The target is a HicB-like protein from the Parcubacteria group, the antitoxin of a toxin-antitoxin system. The site covers the stretch from Glu29 to Thr38, Ile46 to Trp48, nearby Lys50, and the helical residues His54 and Met58.

Target sequence: MTRNIKVNKKIKMEVETLYGTFQVILEPEPDMGGYMVTVPKRPDVISWGKTQAHARRMAKEAIECSVEGEMLITFEKEGIVTIKKQRLSLA

Starting nanobody: EVQLVESGGGLVQTGDSLRLSCAASGSNYPPLLMAWFRQAPGKQRELVARVDSEGDTDYADFAKVRFTISRDTAKQTVYLQMSSLRPEDTAVYYCAVLDLKGKYWGQGTQVTVSS

Here is the predicted structure of the unmutated complex.
Amino acid sequence: MTRNIKVNKKIKMEVETLYGTFQVILEPEPDMGGYMVTVPKRPDVISWGKTQAHARRMAKEAIECSVEGEMLITFEKEGIVTIKKQRLSLA
Amino acid sequence: EVQLVESGGGLVQTGDSLRLSCAASGSNYPPLLMAWFRQAPGKQRELVARVDSEGDTDYADFAKVRFTISRDTAKQTVYLQMSSLRPEDTAVYYCAVLDLKGKYWGQGTQVTVSS
Repeated sequence: MTRNIKVNKKIKMEVETLYGTFQVILEPEPDMGGYMVTVPKRPDVISWGKTQAHARRMAKEAIECSVEGEMLITFEKEGIVTIKKQRLSLA
Repeated sequence: EVQLVESGGGLVQTGDSLRLSCAASGSNYPPLLMAWFRQAPGKQRELVARVDSEGDTDYADFAKVRFTISRDTAKQTVYLQMSSLRPEDTAVYYCAVLDLKGKYWGQGTQVTVSS
């Protein structure tokens, strides 16, 4: 009898965001179900979705949040904006 | 180092209710997914319920009516309310957390349901 070979189910897709199109990789989560989401161009962006469609939406949101966070930090360093928090005031 | 500590298990009678708790400590990252699993003697570990970062829940077929998963984001704690317990619910119940760094398991808490 032929031994069953485990098949890796990495799913590559492109996700359109406000800041461009990003390749994302979905991998089934073997214990908890759903899909882990990674973004090669943004390795610090990791998410999860119960279906491929849900994972795509979560990836879009996570990528946009990451890009927007970087933009705000850059704008603050350049003096373009002031990031205000309840406990902190910046010039 | 993330630590998961389950509590609330014990010996109960058929028809009783129990509430399991799992507190995550040492975590620097918000959970993407929190879940309960169980393992009866001689059986494979199986998913009971999960809750995602949006609060959406999913249940195994055996748990859909009798069990409720919930979370307290402020305390980084997940709960499993078990009602109408039956002898076949006897198992070690494990908490699991998935965050951006990995998947973590608790030690387990024993639930024993007598006739």

Every structure and ranking here comes from computation, and no affinity has been measured. Numbering runs sequentially along each chain, without an antibody scheme. Mutations are always in the nanobody, and the residues they contact are the target's.

## Candidate 1

The mutations are Leu33 to Ile, Asp52 to Ala and Asp56 to Asn. Leu33 lies against the target's Met32 and Trp48, Asp52 touches Trp48, and Asp56 forms a salt bridge with Lys50. The candidate ranks lower than the start and has no reliable pose. Altered packing or the missing charges could each be responsible.

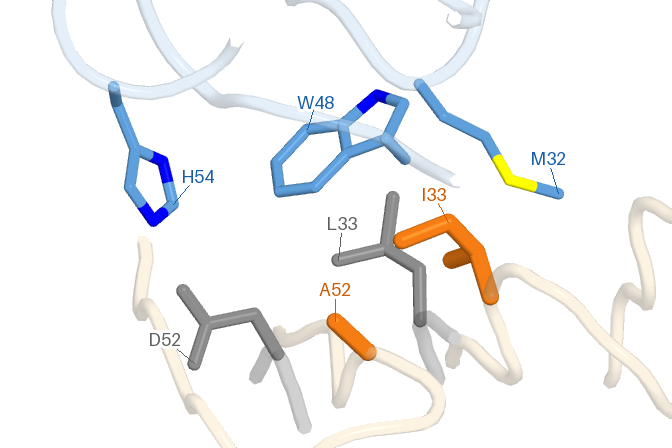
Leu33 to Ile and Asp52 to Ala near Met32, Trp48 and His54, with old side chains gray, new ones orange and target residues blue. Only one of the repeated predictions is pictured each time, with dashes for its possible hydrogen bonds; the text counts only contacts that most of the models share.

## Candidate 2

In CDR2, Glu54 becomes Gln and Asp58 becomes Glu. Glu54 hydrogen-bonds to the target's His54 and touches Met58, while Asp58 pairs with Lys50. This ranks lower. Gln54 keeps only the Met58 contact, Glu58 finds no lasting partner, and the nanobody's Leu98 and Lys103 leave Met32. These polar pairings may depend on exact charge and reach.

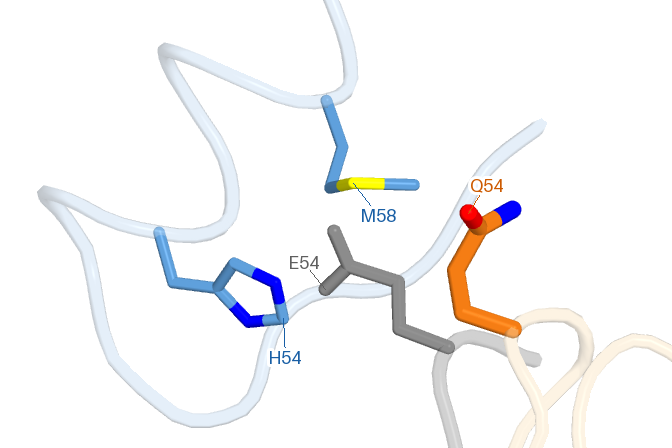
Glu54 to Gln beside the target's His54 and Met58.

## Candidate 3

Ala35, a CDR1 residue that just grazes the target's Met32, becomes Phe. The ranking falls far lower, with no dependable pose. There is probably too little room here for a ring.

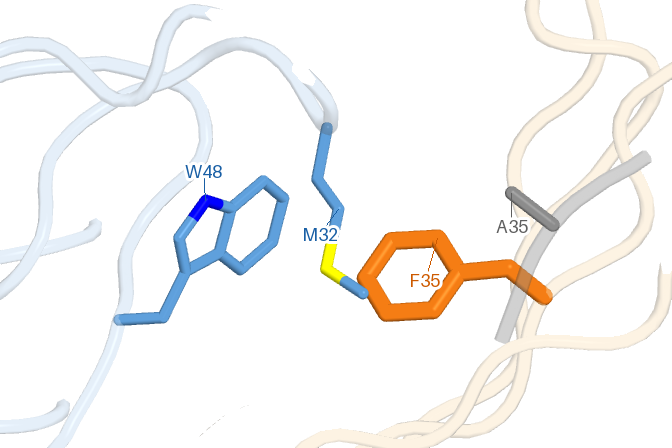
Ala35 to Phe near the target's Met32 and Trp48.

## Candidate 4

This one combines Leu32 to Ile, Arg50 to Leu and Val97 to Leu. Leu32 rests on the target's Ser47, Arg50 hydrogen-bonds to the Met32 backbone and lies against Trp48, and Val97 brushes Met32. It ranks lower, and its placement is uncertain. Leucine cannot supply arginine's hydrogen bond, though the other mutations may also matter.

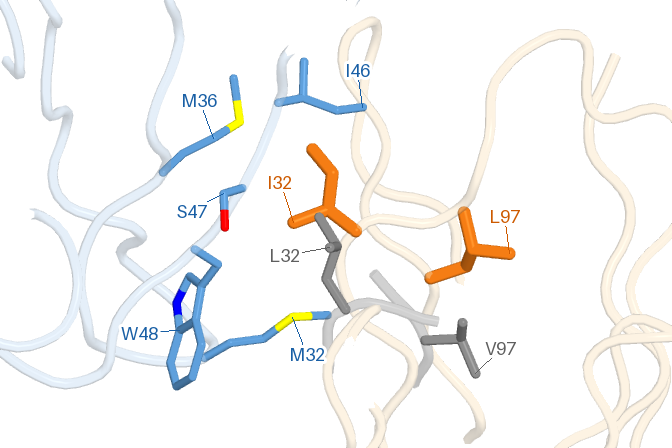
Leu32 to Ile and Val97 to Leu among the target's Met32, Met36, Ile46, Ser47 and Trp48.

## Candidate 5

Leu33, against the target's Met32 and Trp48, goes to Tyr. Lys103, which forms salt bridges with Glu29 and Asp31 and touches Met32, goes to Glu. The pair ranks far lower, without a credible pose. Repulsion between acids is one plausible cause, and tyrosine's bulk is another.

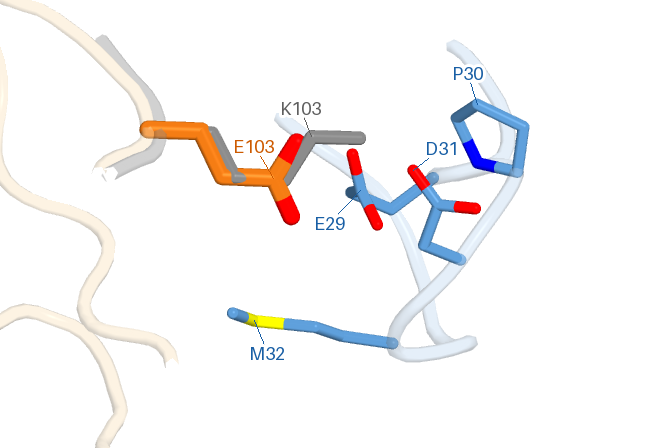
Lys103 to Glu, overlaid on the earlier pose, near the target's Glu29, Asp31 and Met32.

## Candidate 6

Tyr29 in CDR1, which has no persistent target contact, becomes Gly. The candidate ranks higher and becomes the running best. Gly29 has no steady partner either, but the nanobody's Leu32 now reaches the target's Trp48. Glycine may let the loop settle differently.

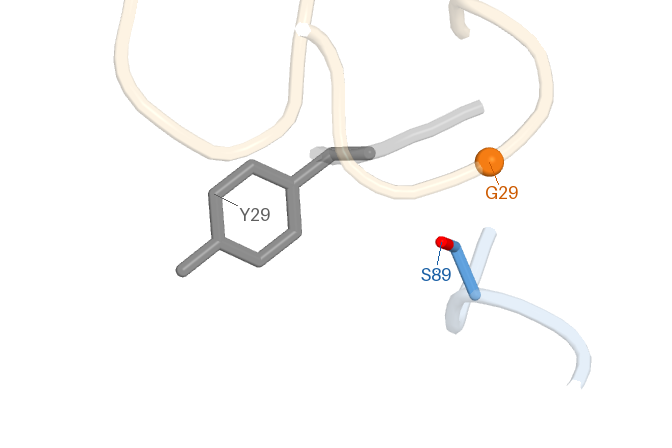
Tyr29 to Gly near the target's Ser89, with the old binder overlaid on the new pose.

## Candidate 7

Next come Arg50 to Ser and Lys103 to Trp. Arg50 holds the target's Met32 backbone and Trp48, and Lys103 pairs with Glu29 and Asp31. The result ranks far lower, and no clear pose emerges. Removing two positive charges beside an acidic stretch is a likely cost, but their shares cannot be separated.

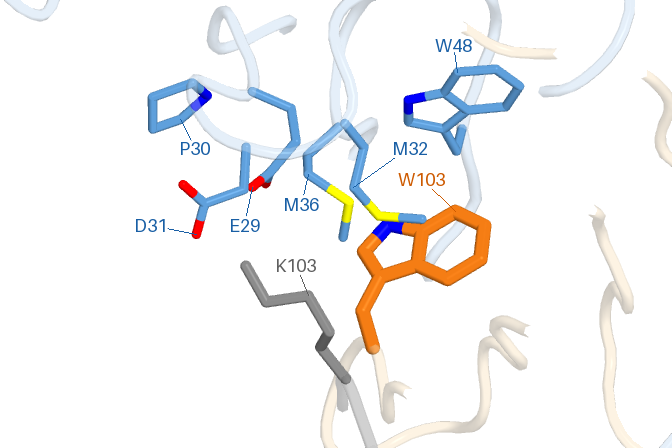
Lys103 to Trp near the target's Glu29, Asp31, Met32 and Trp48.

## Candidate 8

The mutations are Ser53 to Ile, Thr57 to Pro and Leu100 to Gly. Ser53 skims the target's Met58, Thr57 has no regular partner, and Leu100 sits against Ile46 and Ala91. This ranks higher, so all three join the running best.

Ile53 and Gly100 make only glancing contacts, and Pro57 makes no steady one. The nanobody's Ala35 now packs against Met32, its Leu32 trades Trp48 for Met36, and its Asp56 loses Lys50. The loops may fit better overall, but no single mutation can take the credit.

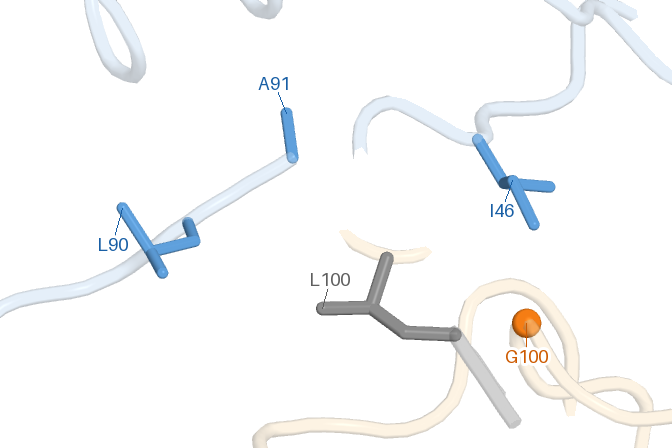
Leu100 to Gly beside the target's Ile46, Leu90 and Ala91.

## Candidate 9

Arg50, which bonds to the target's Met32 backbone and lies along Trp48, becomes Tyr. It ranks lower than the running best. Tyr50 still touches Trp48, and the nanobody's Leu32 regains that contact, but the hydrogen bond is gone. That bond, or arginine's charge, seems to matter beyond packing alone.

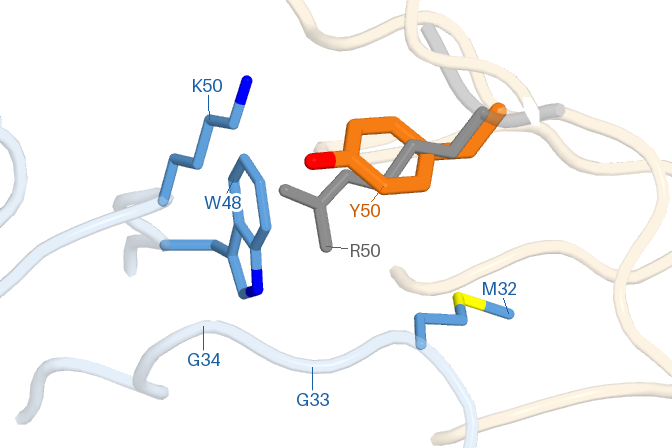
Arg50 to Tyr near the target's Met32, Trp48 and Lys50.

## Candidate 10

Leu98 in CDR3 touches the target's Glu29, Met32, Met36 and Trp48. Changing it to Phe gives a lower rank. The ring keeps both methionines but loses Glu29 and Trp48, and the nanobody's Leu32 slips off Met36. A flat ring apparently fits this space less well than branched leucine.

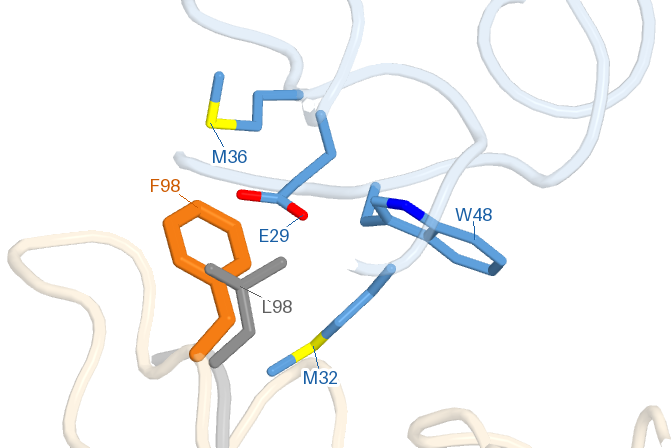
Leu98 to Phe among the target's Glu29, Met32, Met36 and Trp48.

## Candidate 11

Pro30, with no stable target contact, goes to Phe, and Arg50, the partner of the Met32 backbone and Trp48, goes to Met. Together they rank lower. Phe30 picks up nothing, while Met50 packs against Met32 and Trp48 without a hydrogen bond. This echoes the tyrosine result, although replacing the proline could contribute.

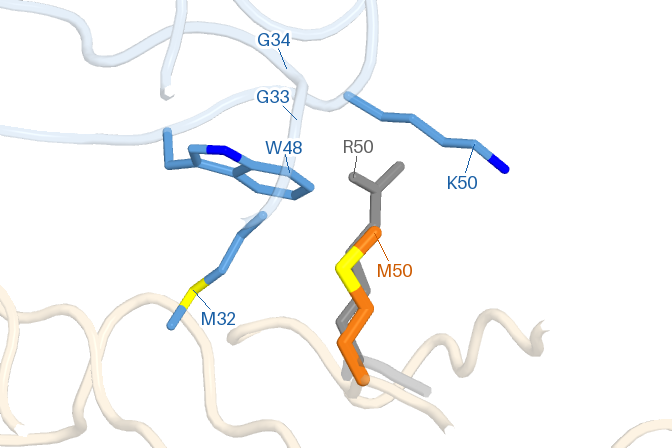
Arg50 to Met near the target's Met32, Trp48 and Lys50.

## Candidate 12

Leu33, against the target's Met32 and Trp48, changes to Met alone. The candidate ranks lower. Met33 keeps both partners and the nanobody's Asp56 recovers Lys50, so the contacts do not explain the drop. Leucine's more compact shape may simply suit the spot.

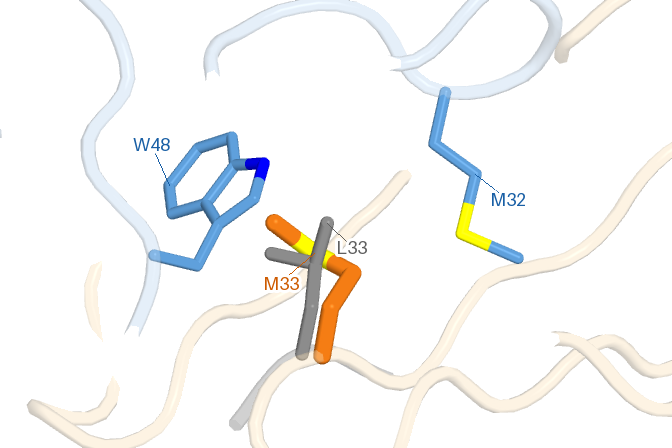
Leu33 to Met against the target's Met32 and Trp48.

## Candidate 13

Here the mutations are Asp52 to Glu, Ala96 to Leu and Asp99 to Glu. Asp52 touches the target's Trp48, while Ala96 and Asp99 graze Met32 and Met36 respectively. The combination ranks lower. Glu52 keeps Trp48, Leu96 packs against Met32, and Glu99 has no steady partner. The nanobody's Lys101 gains Ile46, but its Leu32 loses Met36 and its Glu54 loses His54 and Met58. The larger side chains may push CDR2 away from the helix.

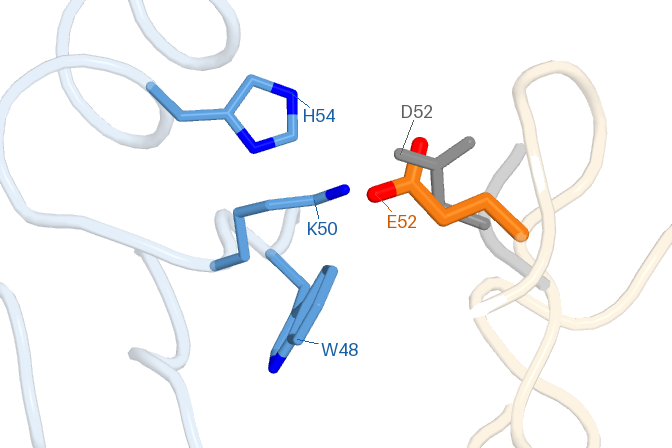
Asp52 to Glu near the target's Trp48, Lys50 and His54.

## Candidate 14

Leu33 becomes Pro and Leu98 becomes Glu. Both leucines contact the target's Met32 and Trp48, and Leu98 also reaches Glu29 and Met36. This ranks far lower, with no trustworthy pose. Proline may distort the backbone, and glutamate would bring a charge onto a greasy patch beside another acid.

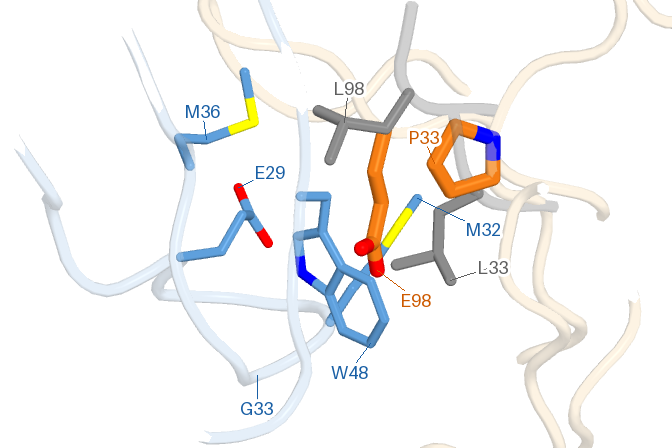
Leu98 to Glu and Leu33 to Pro, overlaid on the earlier pose, near the target's Glu29, Met32, Met36 and Trp48.

## Candidate 15

Val97, at the base of CDR3 and only lightly touching the target's Met32, becomes Asp. The design ranks far lower and cannot be placed reliably. So faint a contact hardly explains this, and the charge may instead disturb the packing that supports the loop.

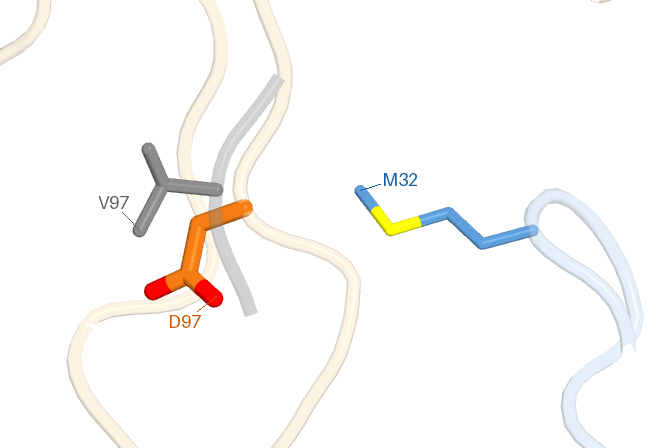
Val97 to Asp, overlaid on the earlier pose, near the target's Met32.

## Candidate 16

Pro31 goes to Ile and Asp99 to Gln. Pro31 has no consistent target contact, and Asp99 brushes Met36. The pair ranks higher and is carried into the running best. Neither new residue holds the target steadily. The nanobody's Lys101 gains Ile46, while its Leu32 and Leu98 lose Met36. The contacts leave the gain unexplained, though loop shape or one less negative charge could help.

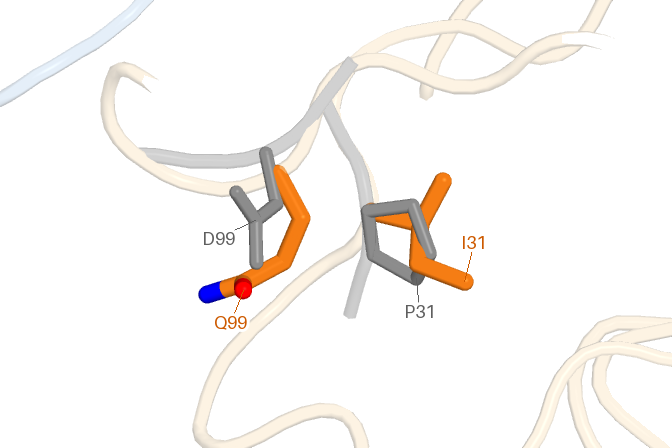
Asp99 to Gln and Pro31 to Ile, with no target residue close enough to draw.

## Candidate 17

The mutations are Leu33 to Lys, Ala35 to Ile and Lys101 to Tyr. Leu33 touches the target's Met32 and Trp48, Ala35 touches Met32, and Lys101 touches Ile46. The candidate ranks far lower and lacks a convincing pose. A buried charge and crowding around Met32 are plausible causes, but none of the three mutations is isolated.

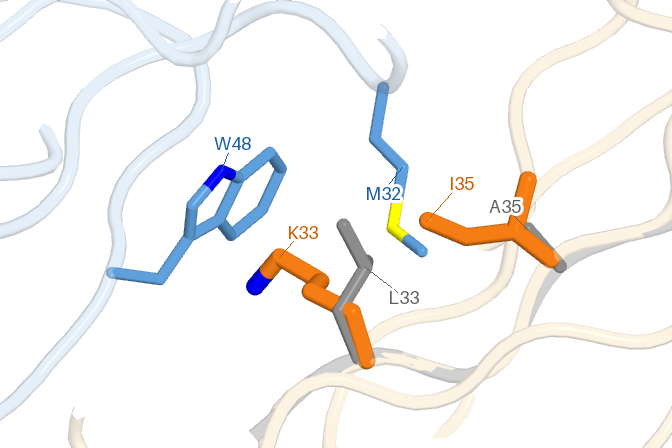
Leu33 to Lys and Ala35 to Ile, overlaid on the earlier pose, near the target's Met32 and Trp48.

## The overall best and what the target wants

Candidate 16 is the overall best, ranking far higher than the start with a confidently predicted interface. It carries Tyr29 to Gly, Pro31 to Ile, Ser53 to Ile, Thr57 to Pro, Asp99 to Gln and Leu100 to Gly.

Final nanobody: EVQLVESGGGLVQTGDSLRLSCAASGSNGPILLMAWFRQAPGKQRELVARVDIEGDPDYADFAKVRFTISRDTAKQTVYLQMSSLRPEDTAVYYCAVLQGKGKYWGQGTQVTVSS

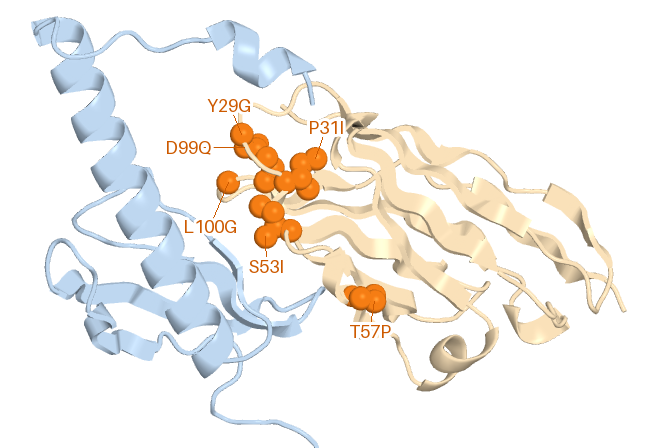
The final complex, with the target pale blue, the binder pale orange and side chains that differ from the start as orange spheres.

The predictions favor a close hydrophobic fit around the target's Met32 and Trp48: leucines at nanobody positions 33 and 98, a small Ala35, and a nonpolar Val97 nearby. The nanobody's Phe37 and Trp105 cover the target's Asp31, and its Leu32 and Lys101 meet Ile46.

Around that core, they favor the nanobody's Arg50 for the hydrogen bond to the Met32 backbone. With less certainty, since these only change alongside other mutations, they favor its Lys103 facing Glu29 and Asp31, Glu54 facing His54, and Asp56 and Asp58 facing Lys50, the Asp56 bridge being present again in the final model.

The things to avoid are rings or new charges in the core, and trading polar partners for packing alone. The predicted gains come from loop positions at the edge of the interface, with the central residues left intact.